# Shaping an antibody interface against a HicA toxin

Target, a bacterial addiction module toxin of the HicA family: MIGIGLVPACSLQHPPYGLPKKVALLLRLLAADGWVLVVQRGSHRQFNHPTKPGRVTVAGKPSDDLARGTLQSIMKQARVKWSTR

Starting antibody Fv: VH: DVQLQESGPSLVKPSQTLSLTCSVTGDIFSAAHWSWIRKFPGNRLEYMGYVKVFGDAKYNPSLKSRISITRDTSKNQYYLDLNSVTTEDTATYYCANYSLQYWGQGTLVTVSA VL: DIVLTQSPATLSVTPGNSVSLSCRASQSVSDKLHWYQQKSHESPRLLIKFADTLESGIPSRFSGSGSGTDFTLSINSVETEDFGMYFCQQTYSKPSTFGGGTKLEIK

This is the structural model for those sequences.
């Protein structure tokens, strides 16, 4: 899966409230914060960040639904300020 | 398959503003941040700064208030303005994405009277 | 600013032999150290990201190691297309900085 193209600017900083969360949204949010893919095996992706410590792992295909708890956990691990209200 | 290309004048007079454009084409996984880098004679590379998709640009303090990096996302273009140039600003200027995976071909800008 | 010191400044090698290039940081940069190759009249090319991760499309004869302050780029069995400049870059601390480069040339 190479390139999703340019992501609309509004969807990267302030994602719409109440919409179903997909793994693709999480991948776009990570990329917007500067997380870089370093390992992919099937649907498992591991990311590193130019300045932030640690790595972030995302499971699932881009089209898969993403549980709200999983999204919040990964965004906290990635140290990204994000709210789903 | 991402392509970046710098464009602008190759010769700028001292005290003027150096203005360059980076045009981006092709598939891009993310357009989070875009960078400008320059290479001086003698192979010294300098990271000049970057501009975020939403938010302010961040600049190398060595360039202080002389530098401005801006964007026009509707045209997939990013801009560098460097004010009050001197001959020491003579360099090859590159645009690149934030992770420096994709680079333009570079453009030599000479600052000379 | 974090200073990256690359050594040696010039490295002469016969094709087929292996080499190692050093990059040392003035303070820890964790794993946020990246390696680039630049040949004459070309743009820099990312080889290794985050100290040890090979960039897609880069030959497996390139590898990276190290963390903190001491980093190594290794080229196993140098090929003729490998001659050129090699730069390291840290992104850990702003501003991001580059090393002075190592020139890899034919012996």
């Amino acid at each position: 899966m190479i390139g999703i193209g340019l992501v609309p600017a509004c969807s990267l900083q302030h994602p719409p409230y109440g919409l179903p969360k997909k793994v693709a949204l999480l991948l776009r949010l990570l990329a917007a914060d500067g997380w870089v893919l370093v390992v992919q095996r099937g649907s498992h992706r591991q990311f590193n960040h130019p300045t932030k410590p640690g790595r972030v792992t995302v499971a699932g295909k881009p089209s898969d639904d993403l549980a709200r708890g999983t999204l919040q956990s990964i965004m906290k691990q990635a140290r990204v300020k994000w709210s789903t209200r | 398959d991402v392509q970046l290309q710098e464009s602008g004048p190759s010769l700028v007079k001292p005290s003027q503003t150096l203005s360059l454009t980076c045009s981006v084409t092709g598939d891009i996984f993310s357009a989070a941040h875009w960078s400008w880098i320059r290479k001086f004679p003698g192979n010294r590379l300098e990271y000049m700064g970057y501009v975020k998709v939403f938010g302010d640009a961040k600049y190398n303090p060595s360039l202080k208030s002389r530098i401005s990096i801006t964007r026009d996302t509707s045209k997939n273009q990013y801009y560098l303005d460097l004010n009050s140039v001197t001959t020491e600003d003579t360099a090859t200027y590159y645009c690149a994405n934030y992770s420096l995976q994709y680079w333009g071909q570079g453009t030599l800008v000479t600052v000379s009277a | 600013d974090i200073v990256l010191t690359q050594s040696p400044a010039t490295l002469s090698v016969t094709p087929g032999n292996s080499v190692s290039l050093s990059c040392r940081a003035s303070q820890s940069v964790s794993d946020k150290l990246h390696w680039y190759q630049q040949k004459s009249h070309e743009s820099p090319r990312l080889l290794i990201k985050f100290a040890d991760t090979l960039e897609s499309g880069i030959p497996s004869r390139f590898s990276g190691s190290g963390s903190g302050t001491d980093f190594t780029l290794s080229i196993n069995s140098v090929e003729t297309e490998d001659f050129g400049m090699y730069f390291c870059q840290q992104t850990y601390s702003k501003p991001s900085t580059f090393g002075g480069g190592t020139k890899l040339e034919i012996k």

Binder residues are marked HC (heavy chain) or LC (light chain), and unmarked residues belong to the target. Numbering is sequential along each chain and follows no antibody scheme. All structures and binding effects were computed, and none was tested by experiment.

In the starting model, the LC lay against the target strands bearing V36, V38, N48 and H49 and the loop around P50. The HC also reached P50, along with the helical residues A9, L12 and A32. Each candidate was built from and compared with the template, meaning the best design so far.

## The HC rim and the strand face

Candidate 1 made HC D27->R in CDR-H1, where the aspartate only grazed I2. Carrying this mutation, the binder was predicted to bind like the template, which was kept. The arginine found no lasting partner, and HC A31 left L6. Charge at this peripheral position seemed to matter little.

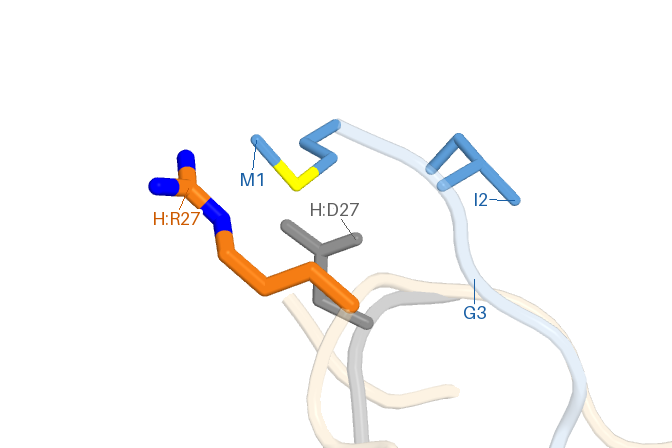
HC D27->R near M1, I2 and G3, with the old side chain gray, the new one orange and target residues blue. Each close-up shows one of several predicted models, with close polar atoms joined by dashes; some don't hold up in repeat predictions, and the text doesn't count them.

Candidate 2 made LC F50->W in CDR-L2, where the ring rested against V36, V38, N48, H49 and P50. The mutation was predicted to impair binding severely and was dropped. No reliable pose emerged, so new contacts were unknown. The larger indole may not have fitted a surface that phenylalanine already covered.

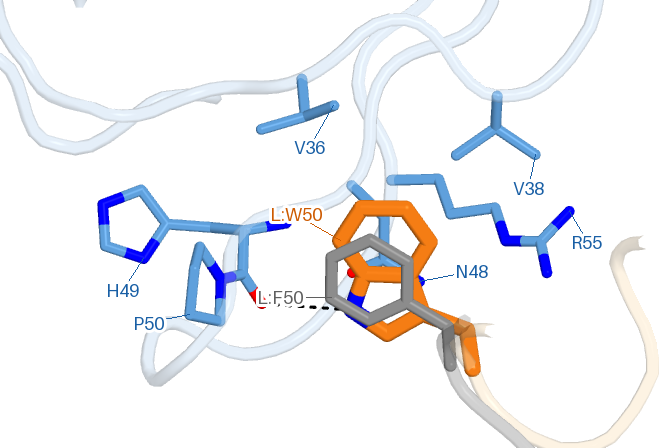
LC F50->W among V36, V38, N48, H49 and P50.

Candidate 3 combined HC F54->V, HC G55->L, LC T53->I and LC T91->K. HC F54 had touched A9, L12 and Q13, while HC G55 had no stable partner. LC T53 had met V38, and LC T91 had hydrogen-bonded to the P50 backbone. In the predictions, this variant seemed to bind far less strongly than the template, which stayed. It could not be placed reliably. Losing the hydroxyl beside P50 was one of several possible causes.

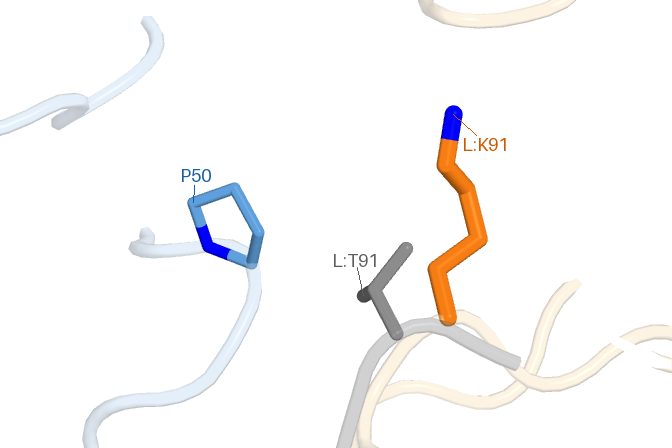
LC T91->K beside P50.

## The helices and the P50 loop

Candidate 4 joined HC W34->L, HC V53->F, HC K58->S and LC T91->S. HC V53 had touched A9, LC T91 had held P50, and the other two had no persistent contact. The variant probably bound better, according to the model, and became the template.

The pose shifted. HC F53 met L12, LC S91 kept the bond to P50, and HC F29 gained packing against L12 and R28 and a backbone hydrogen bond to A32. Some contacts disappeared, including HC F54 with L12 and HC Y98 with G34. Better seating on the helices may have helped, but no single mutation could be credited.

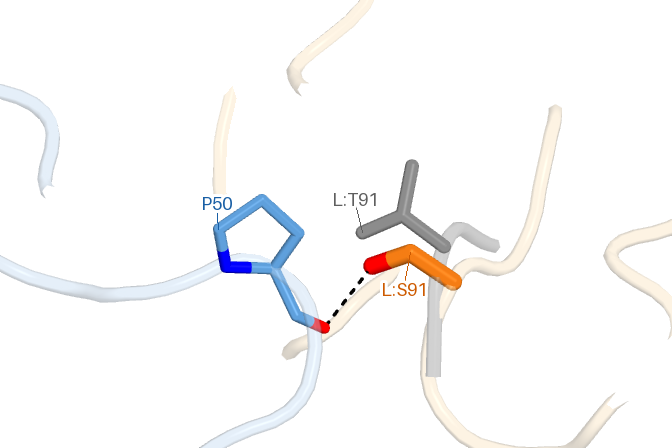
LC T91->S beside P50.

Candidate 5 made HC H33->S in CDR-H1. The histidine had hydrogen-bonded to the backbone of target A32 and leaned on D33. Carrying serine, the binder was predicted to bind better, and it became the template. Serine kept the backbone bond, while HC K52 gained a salt bridge, packing and a backbone hydrogen bond with D33. The smaller side chain probably let the lysine reach the acid.

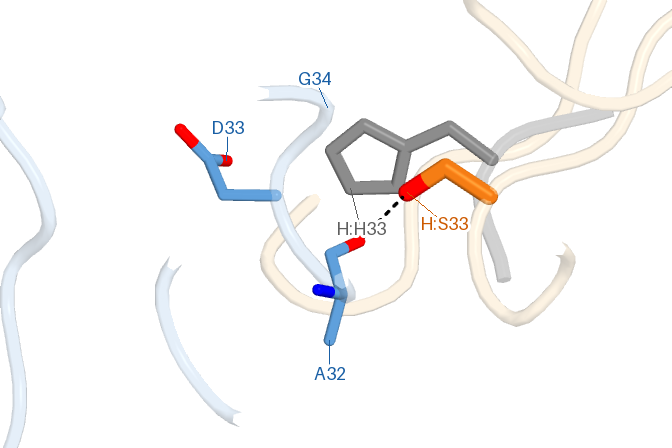
HC H33->S beside target A32, D33 and G34.

Candidate 6 made HC Y98->F in CDR-H3, where tyrosine lay against H49 and P50 and hydrogen-bonded to T51. The mutation made little predicted difference to binding and was not adopted. Phenylalanine touched all three residues, suggesting that the hydroxyl was dispensable.

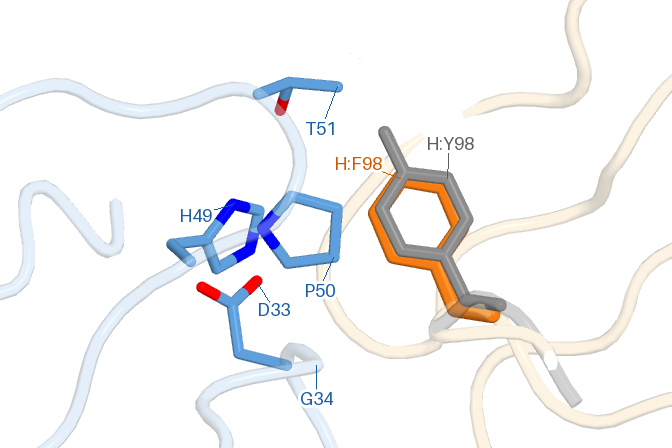
HC Y98->F against H49, P50 and T51.

## Where both chains met the target

Candidate 7 carried HC F54->Y, HC S99->Y, LC D31->E and LC S91->K. In the template, HC F54 lay among L29, D33, V80 and W82, and HC S99 skimmed G34, V36 and P50. LC D31 hydrogen-bonded to N48, and LC S91 to P50. The modelled variant seemed to bind far less strongly and was discarded, its pose uncertain. It shared LC K91 with candidate 3, hinting that a long cation suited that spot poorly.

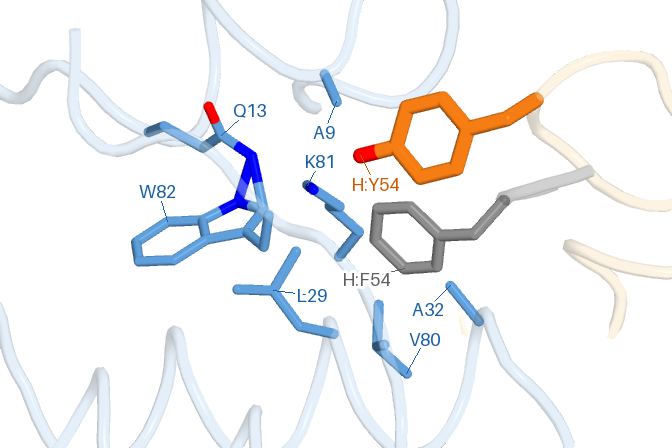
HC F54->Y, laid onto the template's pose, near L29, V80 and W82.

Candidate 8 brought together HC I28->V, HC S33->R, HC F53->V and LC S91->V. HC I28 had no regular partner, HC F53 touched A9 and A32, and the HC and LC serines bonded to the backbones of A32 and P50, respectively. The variant was expected to bind much worse and was set aside. No dependable pose was found. Arginine may have crowded the approach to D33, and LC V91 had no hydroxyl to offer P50.

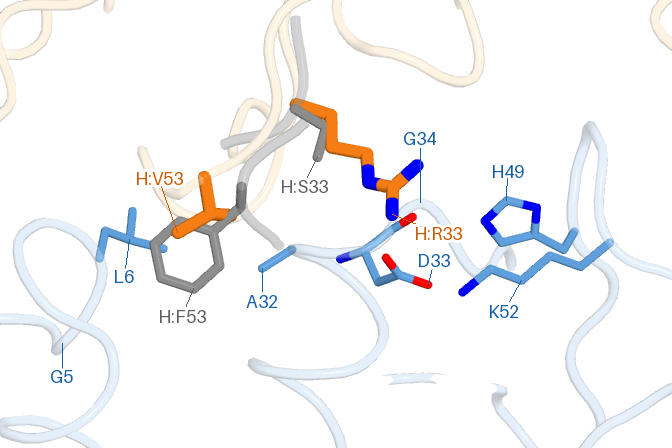
HC F53->V and HC S33->R, laid onto the template's pose, near target A32, D33 and G34.

Candidate 9 combined HC G26->N, HC F29->L, HC Y98->F and LC S91->R. HC G26 had no lasting contact, HC F29 rested on R28, and HC Y98 and LC S91 held the P50 loop. Carrying these mutations, the binder was predicted to bind far worse, so the template stood.

In a shifted pose, HC N26 remained free, HC L29 merely brushed I4, and HC F98 stayed on the loop. LC R91 touched P50 and T51 without the hydrogen bond, while HC K52 and HC F54 lost their packing against D33. Both chains had probably loosened their hold.

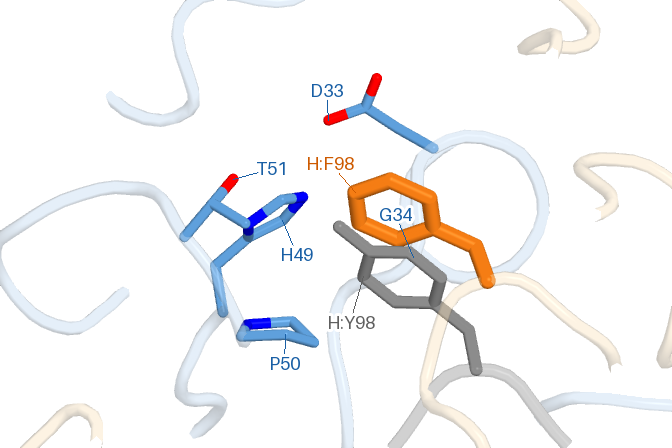
HC Y98->F near G34, H49, P50 and T51.

Candidate 10 made HC I28->M, HC F53->M, LC K32->L and LC K49->W. HC I28 was unengaged, and HC F53 touched A9 and A32. LC K32 hydrogen-bonded to N48 and the backbones of H49 and target K52, while the framework residue LC K49 bonded to the L37 backbone. The set was predicted to impair binding greatly and was not kept. Its pose was unresolved, but neither replacement could reproduce a lysine's flexible, charged donor, a plausible cause.

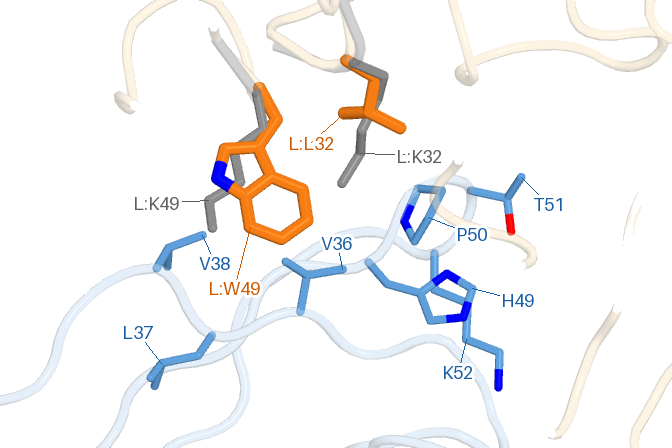
LC K49->W and LC K32->L, laid onto the template's pose, near target V36, L37, H49 and K52.

## The HC loops around D33

Candidate 11 joined HC I28->V, HC F53->I, HC Y98->F and HC S99->H. HC I28 had no firm contact, HC F53 met A9 and A32, HC Y98 held the P50 loop, and HC S99 lightly touched G34, V36 and P50. In the model, this variant seemed to bind less strongly than the template, which remained.

The pose moved. HC I53 reached only A32, HC F98 met G34 and P50, and HC H99 settled on V36. HC K52 no longer packed against D33. The closer contact with V36 apparently did not repay the losses along the helices.

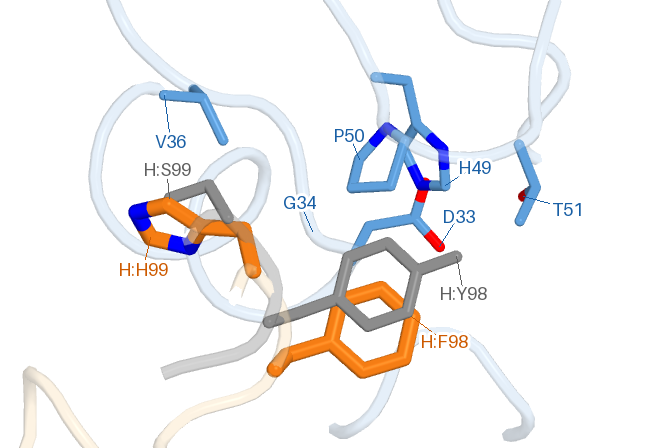
HC Y98->F and HC S99->H near G34, V36 and P50.

Candidate 12 carried HC F29->I, HC S33->V, HC K52->S and HC Y98->F. The old residues had engaged R28, the A32 backbone, D33 and the P50 loop, respectively. The variant probably bound worse, by the computed estimate, and was dropped.

The binder shifted, with HC I29 against R28 and A32 and HC F98 against H49 and P50. HC V33 only grazed A32, HC S52 had no stable partner, and HC F54 exchanged L29, D33 and V80 for Q13. Losing the salt bridge and the neighbouring hydrogen bonds was a likely cost.

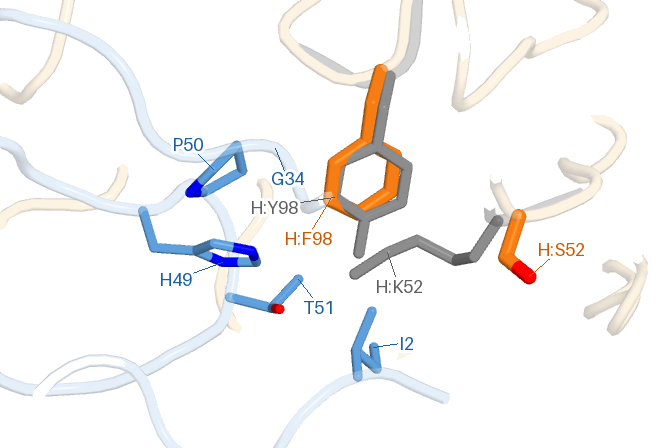
HC Y98->F and HC K52->S, with the template laid onto the new pose, near G34, H49, P50 and T51.

Candidate 13 made HC F54->H in CDR-H2, replacing the ring that touched L29, D33, V80 and W82. Carrying histidine, the binder was predicted to bind like the template, which was retained. Histidine only skimmed K81, but the pose adjusted and HC F53 reached D33. This may have compensated, so a well-packed residue was not necessarily an essential one.

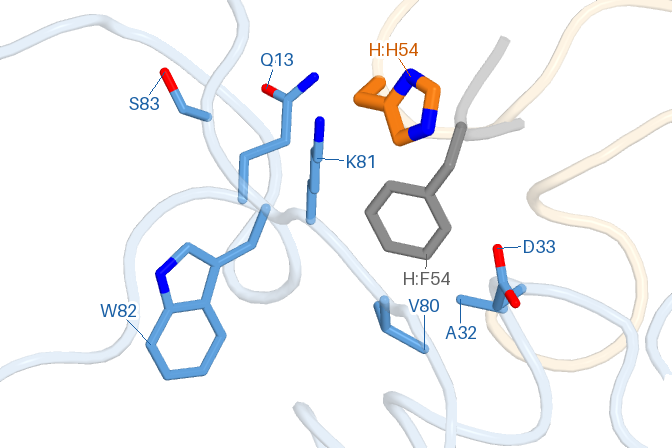
HC F54->H near D33, V80, K81 and W82.

## The CDR3 loops and their surroundings

Candidate 14 made LC Y92->I in CDR-L3, where tyrosine had only brushed P50. The mutation was expected to leave binding about the same and was not carried forward. Isoleucine made similarly faint contact with P50 and T51, so neither side chain seemed to contribute much.

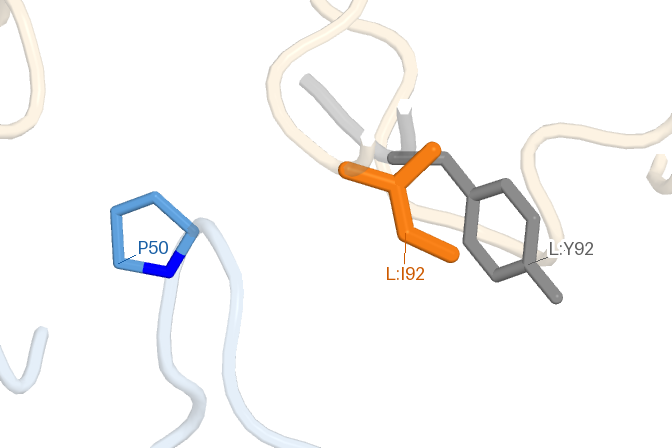
LC Y92->I beside P50.

Candidate 15 combined HC Y98->F, HC S99->R, LC D31->G and LC T53->A. HC Y98 had held the P50 loop, with HC S99 at its edge. LC D31 had bonded to N48, and LC T53 had touched V38. The modelled variant seemed to bind far less strongly and was rejected. It gave no trustworthy pose. Since HC Y98->F alone had been neutral, suspicion fell on the bulky arginine and the trimmed LC side chains.

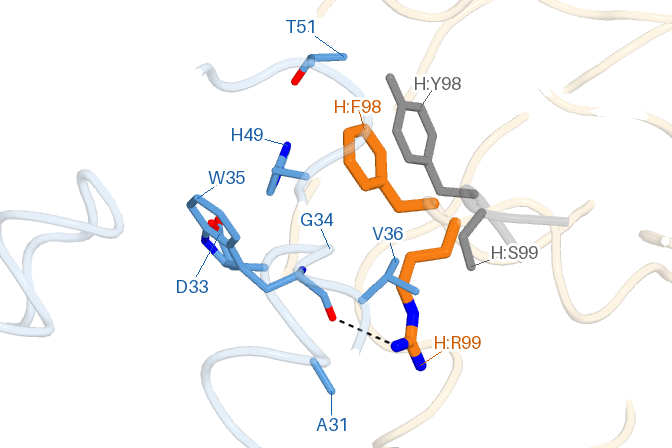
HC Y98->F and HC S99->R near D33, G34, V36 and H49.

Candidate 16 made HC I28->V, HC F53->Y, HC S99->N and LC S91->G. HC I28 had been free, HC F53 had met A9 and A32, HC S99 had made only glancing contacts, and LC S91 had bonded to P50. The variant was predicted to bind much worse, leaving the template unchanged.

HC V28 reached L12, HC Y53 touched P15 and A32 and bonded to the H14 backbone, and HC N99 met V36 and P50. However, LC G91 lacked the P50 bond, HC F54 left D33, and LC T53 left V38. These losses apparently outweighed the new contacts.

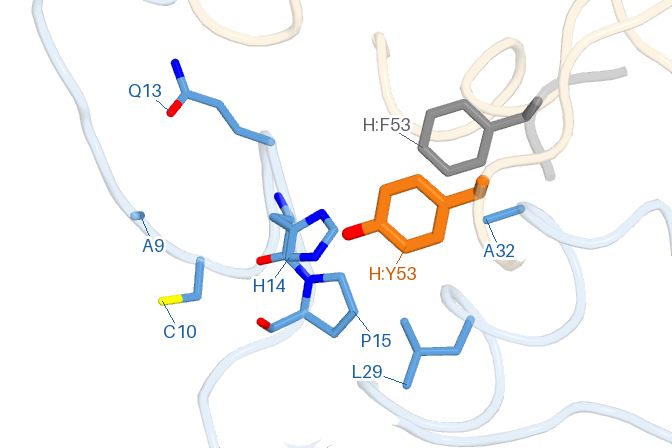
HC F53->Y near target A9, H14, P15 and A32.

## The whole interface

The best design was candidate 5, which carried HC H33->S, HC W34->L, HC V53->F, HC K58->S and LC T91->S. Its interface was modelled with confidence, and it was predicted to bind far better than the starting Fv.

Final sequence: VH: DVQLQESGPSLVKPSQTLSLTCSVTGDIFSAASLSWIRKFPGNRLEYMGYVKFFGDASYNPSLKSRISITRDTSKNQYYLDLNSVTTEDTATYYCANYSLQYWGQGTLVTVSA VL: DIVLTQSPATLSVTPGNSVSLSCRASQSVSDKLHWYQQKSHESPRLLIKFADTLESGIPSRFSGSGSGTDFTLSINSVETEDFGMYFCQQSYSKPSTFGGGTKLEIK

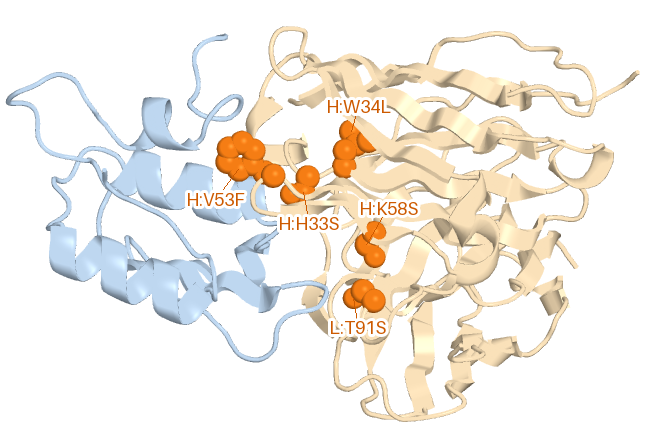
The final complex, with the target pale blue, the binder pale orange and side chains that differ from the start as orange spheres.

On the strands and P50 loop, the predictions favored phenylalanine over tryptophan at LC 50 and accepted either tyrosine or phenylalanine at HC 98. They also appeared to favor a small hydroxyl side chain at LC 91, the hydrogen bonds of LC D31, LC K32 and LC K49, and serine over larger residues at HC 99, although that evidence came only from combined mutations.

On the helices, they favored serine at HC 33, with lysine at HC 52 pairing with target D33. Phenylalanines at HC 29 and HC 53 supplied packing in the best design, while HC 27, HC 54 and LC 92 each tolerated a substitution. The predictions argued against enlarging LC 50, placing a long cation at LC 91, and giving up hydrogen bonds to the target backbone at P50 or A32 for extra packing elsewhere.